A minibinder for an AbrB family regulator

The surface covered by the binder combined an exposed strand edge, a neighboring hydrophobic patch and a few charged side chains. It belonged to an AbrB family transcriptional regulator from Rhizobiaceae, possibly a single domain of that protein.

The target sequence: MQKQVIEFGGEPVGIVIPDQDRLKFIAVKFHVIDLDEQRFDTPDDVRSAIRDLVRARNAAPSAHV

The starting binder, 80 residues forming a short strand and three helices: PPFSGRVVSDQEIAEMYRSYLKSQIKIYRKDKNIPREKLIDFAEFLKQFLEKIKQFKGDFSEVRRLARELLAIVEEKLAA

Modelled complex:
Amino acid sequence: MQKQVIEFGGEPVGIVIPDQDRLKFIAVKFHVIDLDEQRFDTPDDVRSAIRDLVRARNAAPSAHV
Amino acid sequence: PPFSGRVVSDQEIAEMYRSYLKSQIKIYRKDKNIPREKLIDFAEFLKQFLEKIKQFKGDFSEVRRLARELLAIVEEKLAA
Repeated sequence: MQKQVIEFGGEPVGIVIPDQDRLKFIAVKFHVIDLDEQRFDTPDDVRSAIRDLVRARNAAPSAHV
Repeated sequence: PPFSGRVVSDQEIAEMYRSYLKSQIKIYRKDKNIPREKLIDFAEFLKQFLEKIKQFKGDFSEVRRLARELLAIVEEKLAA
């Protein structure tokens, strides 16, 4: 079974594992924990979700990391 | 179709976790002002993490040791 690393800003933040017809995201770093165990169609969908999550947290800097 | 992402082994995954946990141990030992809500959330993350890494093959013994060390630090802060 092939697992792939997902990087953001040049840093590994999680991995994706094949889950039937989709991909399951497993967070490595806590700041992306809201996406943990979620399923996506492609790695690009995962990267987009991470970008949205980071953008939302930067807009609310008092949010937990 | 060929998967275009970078493939990683379970042992490389263990190395990523080990590096992350070491850095988090340093942070949590030094920082005295971590909000209680974050400590509660992070403790739960670590408990779930210890279960989730059972799905990986390879040598995760150091990852488990570091995760347990970090959980102990967080729980000590919560008890204070």

All structures were predictions, and effects on binding were inferred from their computed interfaces rather than measured. Each variant was built on the working design, the best one so far, and compared with it. Every swap was in the binder.

We begin with Y17F+K38Y. Y17, in the first helix, touched target V28 and hydrogen-bonded to the backbone of target A27, while K38, in the second, met target V65. Predicted affinity held steady, and neither swap was kept. F17 retained the V28 contact without the hydrogen bond, suggesting a dispensable hydroxyl, and Y38 reached target F30 and H64.

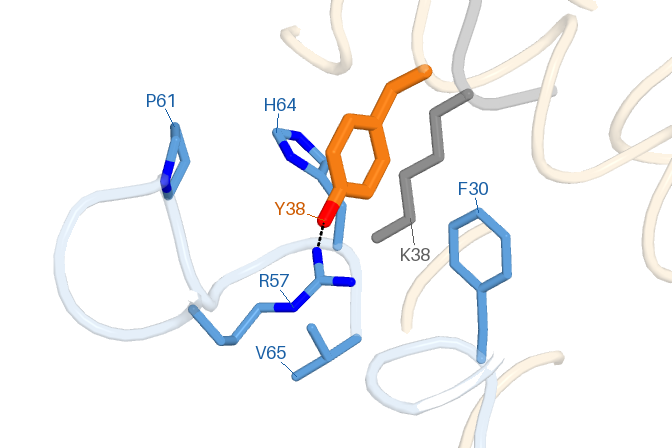
K38Y near target F30, H64 and V65, with the old side chain gray, the new one orange and target residues blue. Dashes in these pictures mark polar contacts in a single prediction; the text counts only contacts that most of the models share.

F45N+K52L altered the second helix, where F45 lay against target F30 and I33, and K52 formed a salt bridge with target D36. Predicted affinity fell sharply, and no reliable complex emerged. Losing a buried ring, a charge pair or both could explain that.

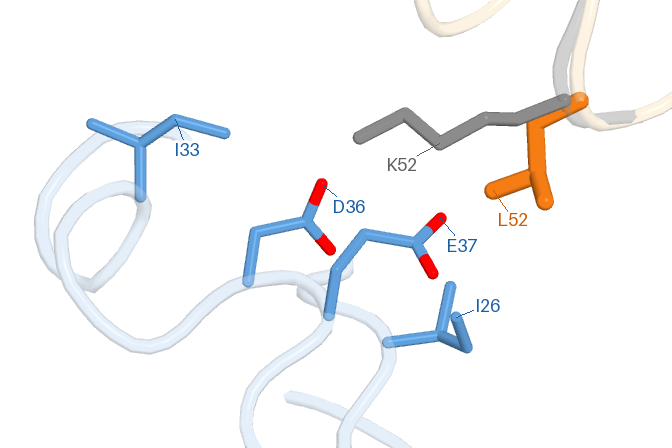
K52L laid onto the earlier design's pose, near target I26, D36 and E37.

In F3M+D10L+K38F+F42Y, the strand residue F3 had no consistent partner. D10 had paired with target K3, K38 had touched target V65, and F42 target F30. The variant scored far below the working design and could not be placed with confidence. The lost charge pair was one suspect among several.

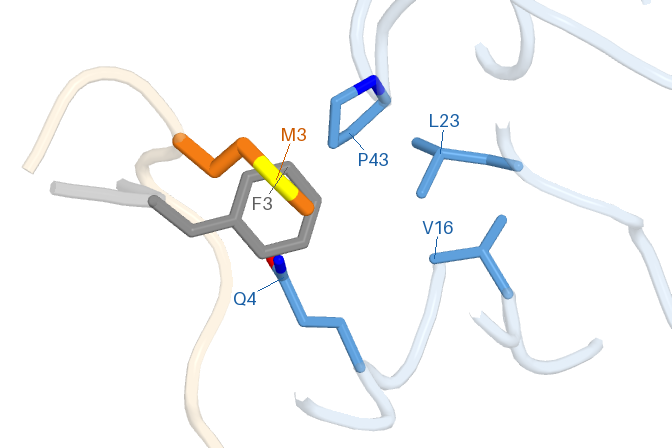
F3M with target Q4, V16, L23 and P43.

F3Y+M16R changed F3 again, along with M16, a first-helix residue resting on target V5 and P12. This was predicted to impair binding severely, and the pose became uncertain. Arginine plausibly suited those nonpolar neighbors poorly.

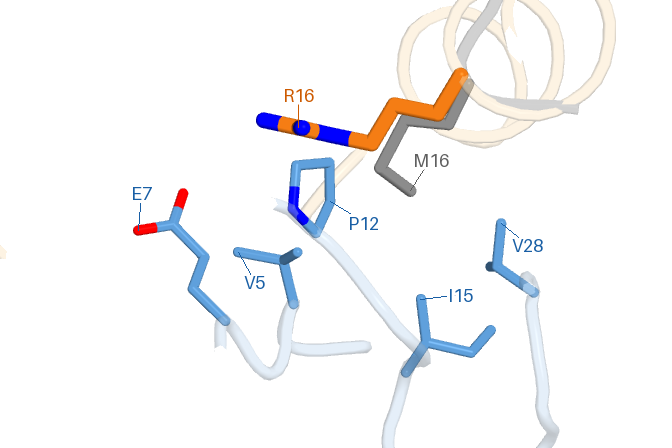
M16R laid onto the earlier design's pose, near target V5, P12 and V28.

F3N+V7E+Y17F+R64E replaced V7, beside target Q2, and Y17, on target A27 and V28, plus two residues without regular partners. The set was predicted to be harmless but no better, and was dropped. N3 grazed target E7, binder E7 still met target Q2, and F17 again kept only its V28 contact. Position 7 apparently tolerated charge.

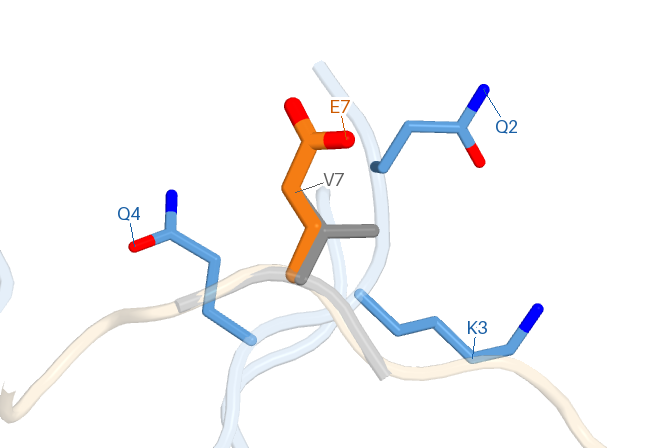
V7E beside target Q2, K3 and Q4.

I13M+Y20G lay in the first helix. I13 had touched target I15, and Y20 had leaned on target K29 while hydrogen-bonding to the target's F30 backbone. The pair was predicted to diminish binding greatly, leaving no trustworthy pose. Glycine could supply neither interaction and may have loosened the helix.

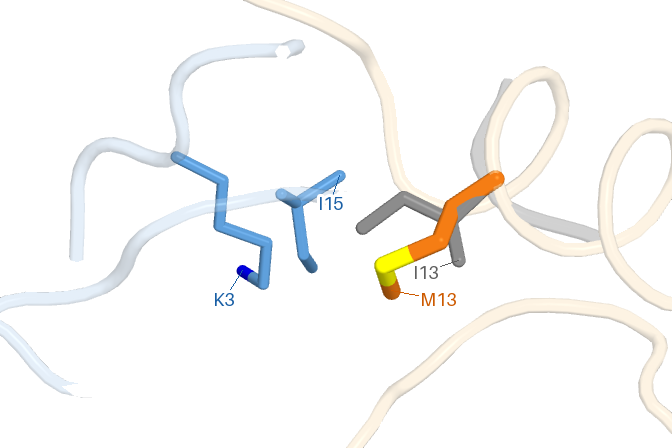
I13M near target K3 and I15.

Y20R+E37Y replaced the same tyrosine, together with E37, which had no lasting target contact. It scored below the working design, with its placement in doubt. Arginine can donate hydrogen bonds, but perhaps could not substitute for the ring.

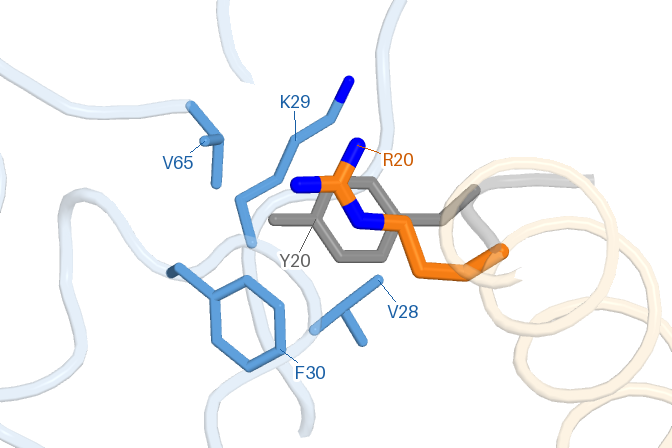
Y20R near target V28, K29 and F30.

In R6Q+Q55A, R6 had paired backbone to backbone with target V5 and formed a salt bridge with target E7. Q55, in the second helix, had only brushed target I17, K24 and I26. Predicted affinity fell, and the complex was poorly defined. A neutral glutamine presumably gave up the attraction to E7.

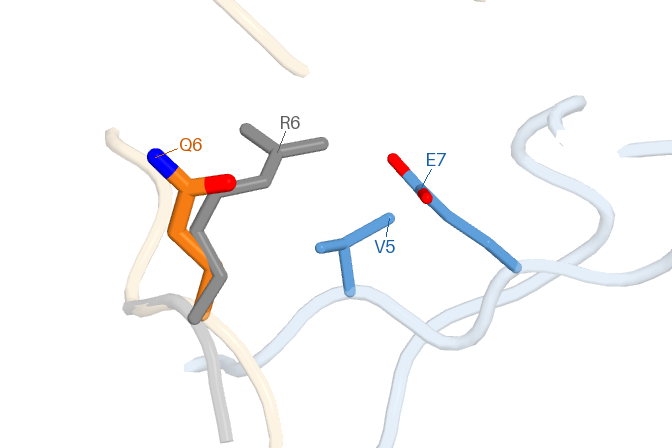
R6Q beside target V5 and E7.

F3R+M16F+Y17F+Q55V revisited the unengaged F3, the marginal Q55, and the neighbors M16 and Y17, which covered target V5, P12, A27 and V28. The combination was predicted to be very harmful and gave no dependable pose. Because Y17F had been tolerated before, suspicion fell elsewhere, possibly on a bulky ring at position 16.

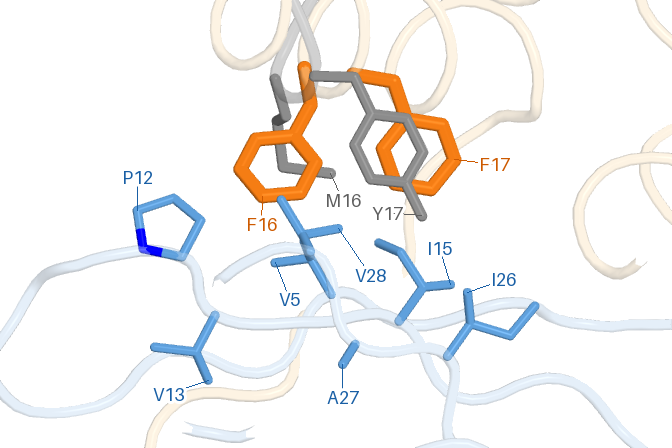
M16F and Y17F near target V5, P12, A27 and V28.

M16V+Y20L shortened the side chains facing target V5 and P12, and target K29 and F30, respectively. It scored far below the working design, without a convincing placement. Both replacements were hydrophobic, so reach or the tyrosine's hydrogen bond may have mattered.

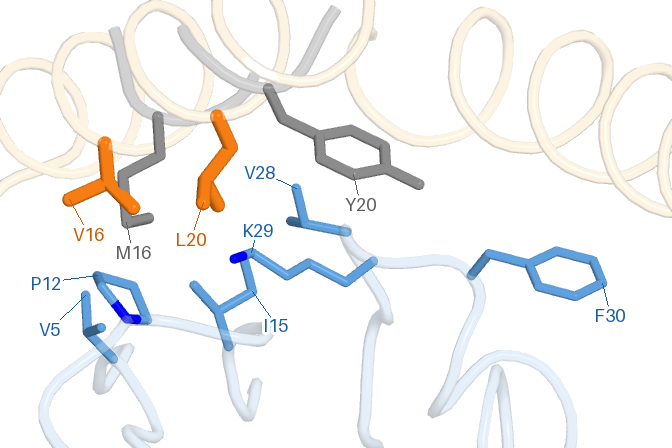
Y20L and M16V near target V5, P12, K29 and F30.

In M16I+K30A+D41G+Q55M, M16 had covered target V5 and P12, and K30 had no stable partner. D41 had skimmed target F30, and Q55 target I17, K24 and I26. These swaps were predicted to boost binding greatly, and the variant became the working design. I16 added target V28 to its contacts, while G41 and M55 touched the target only lightly. Elsewhere, binder P2 gained a backbone hydrogen bond with target G9, and binder F3 settled against target F8 and R47. Isoleucine may have fitted its nonpolar site better, though no swap could be credited alone.

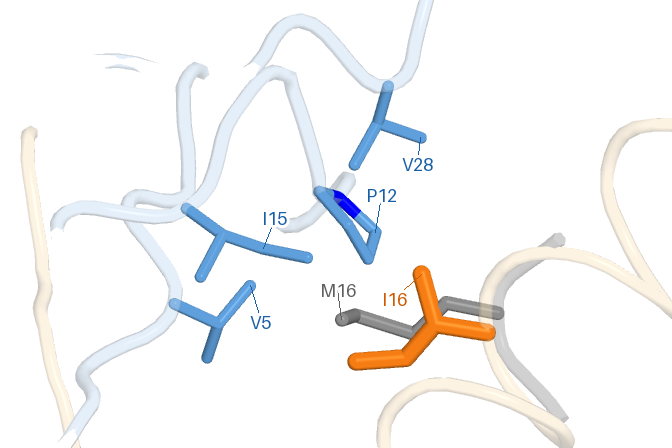
M16I among target V5, P12, I15 and V28.

V8K+Y17M+K52A+F56I touched widely spaced sites. V8, just after the strand, had lain along target K3, Q4 and V5, bonding to the K3 backbone. Y17 had met target I15, A27 and V28; K52, target I26 and D36; and the loop residue F56, target K3 and I17. Predicted affinity fell steeply, and no credible pose remained. Probably too much packing was lost along with the salt bridge.

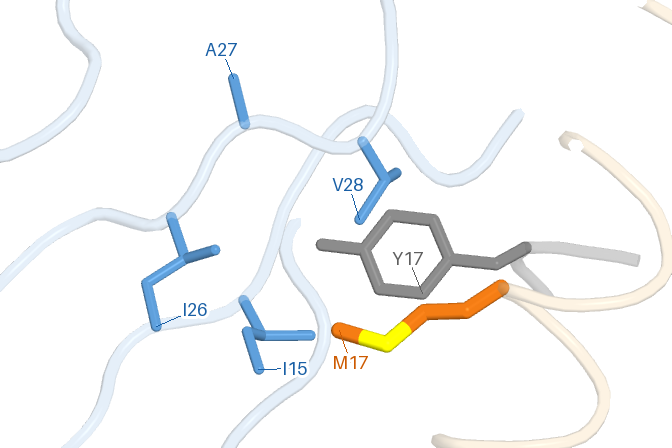
Y17M near target I15, A27 and V28.

V7I+F42V enlarged the residue beside target Q2 and shrank one on target F30. Predicted affinity rose markedly, making this the working design. Both new side chains kept those partners, while binder Y20 and Q24 gained packing against F30, and binder Y17 traded packing on target I15 for A27. The smaller valine may have let the first helix close around F30, although V7I was never tested separately.

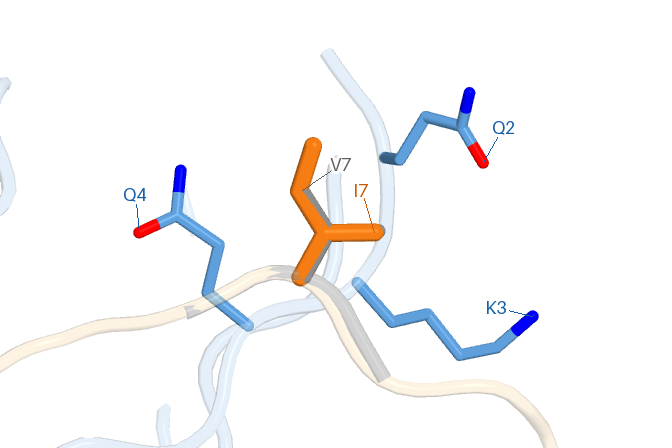
V7I beside target Q2, K3 and Q4.

Y17R+D31N replaced the ring on target A27 and V28, and a loop aspartate without a steady partner. It was predicted to impair binding badly. R17 kept the hydrogen bond to A27 but lost the packing, and binder F3, K52 and F56 also shed contacts. Set beside the tolerated Y17F, this suggested that the ring mattered more than the bond.

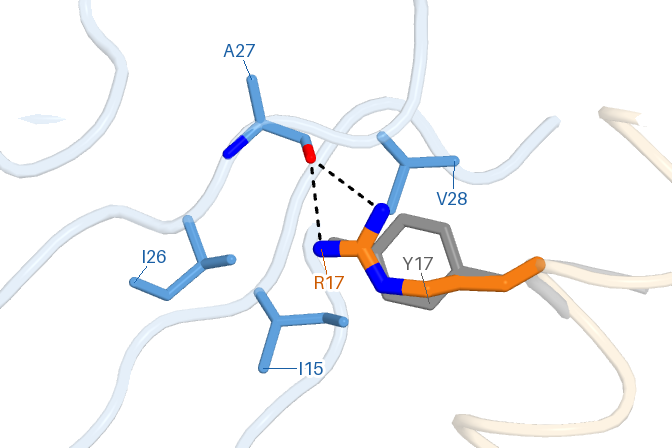
Y17R near target I26, A27 and V28.

R6G+Q24E changed the arginine on target V5 and E7, and the first-helix glutamine on target F30. The variant scored well below the working design. E24 still touched F30, but G6 retained only its backbone bond to V5, and binder P2 and F3 lost contacts. A flexible glycine with no salt bridge probably weakened the strand's grip.

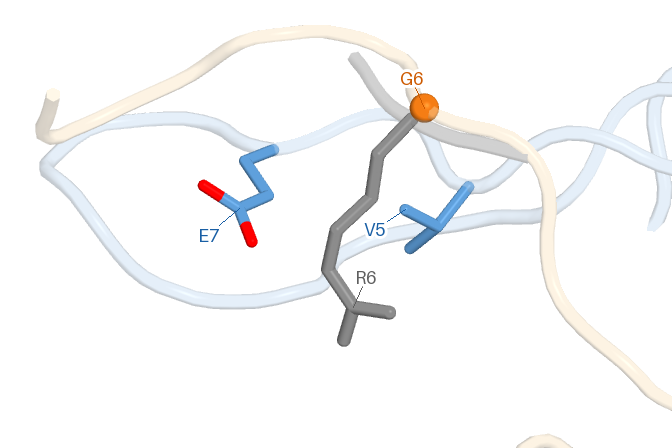
R6G beside target V5 and E7.

Q24D+M55S shortened the residues that by now touched target F30 and I17, respectively. Both together were predicted to diminish binding substantially. Neither new side chain held a target contact, and binder Y20 shifted from target F30 toward P12. Short polar groups seemed unable to reach these hydrophobic partners.

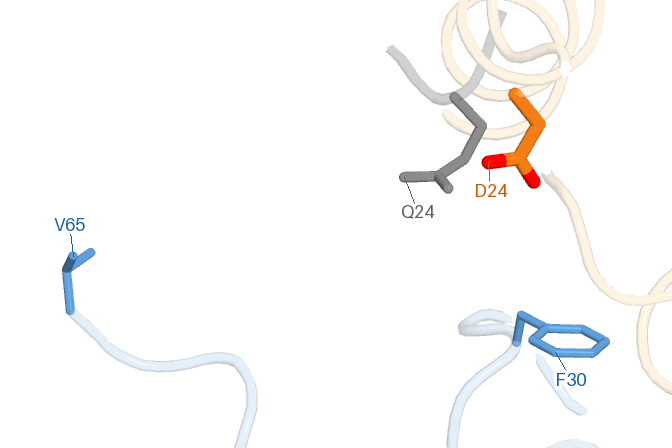
Q24D near target F30 and V65.

In I13L+F45M, I13 had met target K3 and I15, and F45 had spanned target A27, F30, I33 and D36. Predicted affinity fell a long way. L13 kept its partners, but M45 reached only F30 and I33, and binder P2 and S4 lost their backbone bonds. Methionine likely filled the site less fully than a ring, though the local contacts did not explain the distant losses.

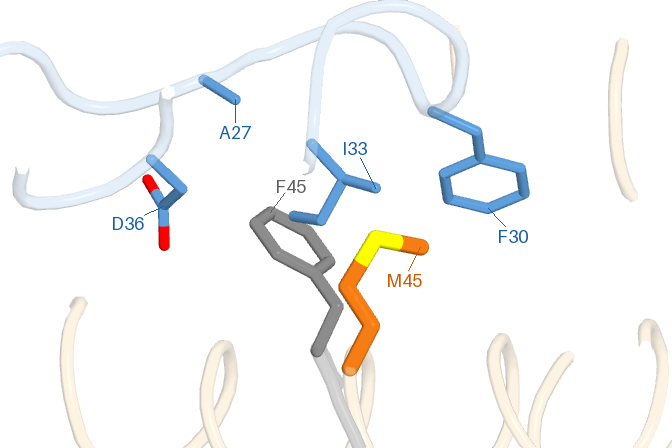
F45M among target A27, F30, I33 and D36.

The best design overall carried V7I+M16I+K30A+D41G+F42V+Q55M. It scored far above the starting binder, with a confidently predicted interface.

Its sequence: PPFSGRIVSDQEIAEIYRSYLKSQIKIYRADKNIPREKLIGVAEFLKQFLEKIKMFKGDFSEVRRLARELLAIVEEKLAA

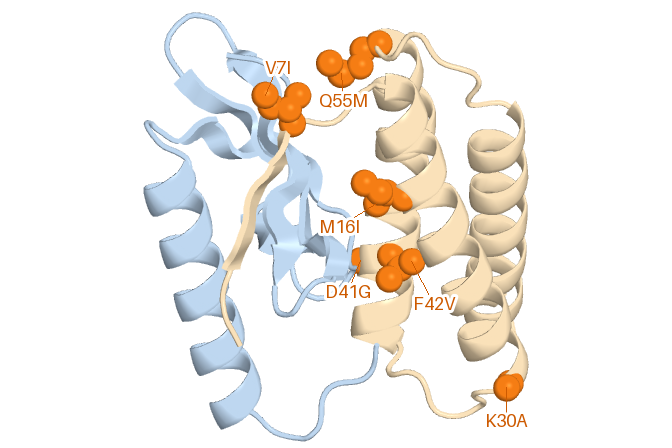
The final complex, with the target pale blue, the binder pale orange and side chains that differ from the start as orange spheres.

So what did this target want? Since swaps always came in groups, each preference remained an inference. The predictions favored backbone pairing of binder residues 2, 4, 6 and 8 along the target's edge strand, with binder F3 against target I6, F8, R47, I50 and R51. They favored retaining the charge pairs of binder R6 with target E7, binder D10 with target K3, and binder K52 with target D36 and E37.

On the hydrophobic patch, the predictions favored isoleucine at binder positions 13 and 16, an aromatic ring at 17, and methionine at 55 reaching target I17. Around target F30, they favored tyrosine at 20, a side chain as long as glutamine at 24, a compact valine at 42 and phenylalanine at 45. They argued against glycine at 6 or 20, arginine at 16, 17 or 20, and short polar side chains at 24, 45 or 55.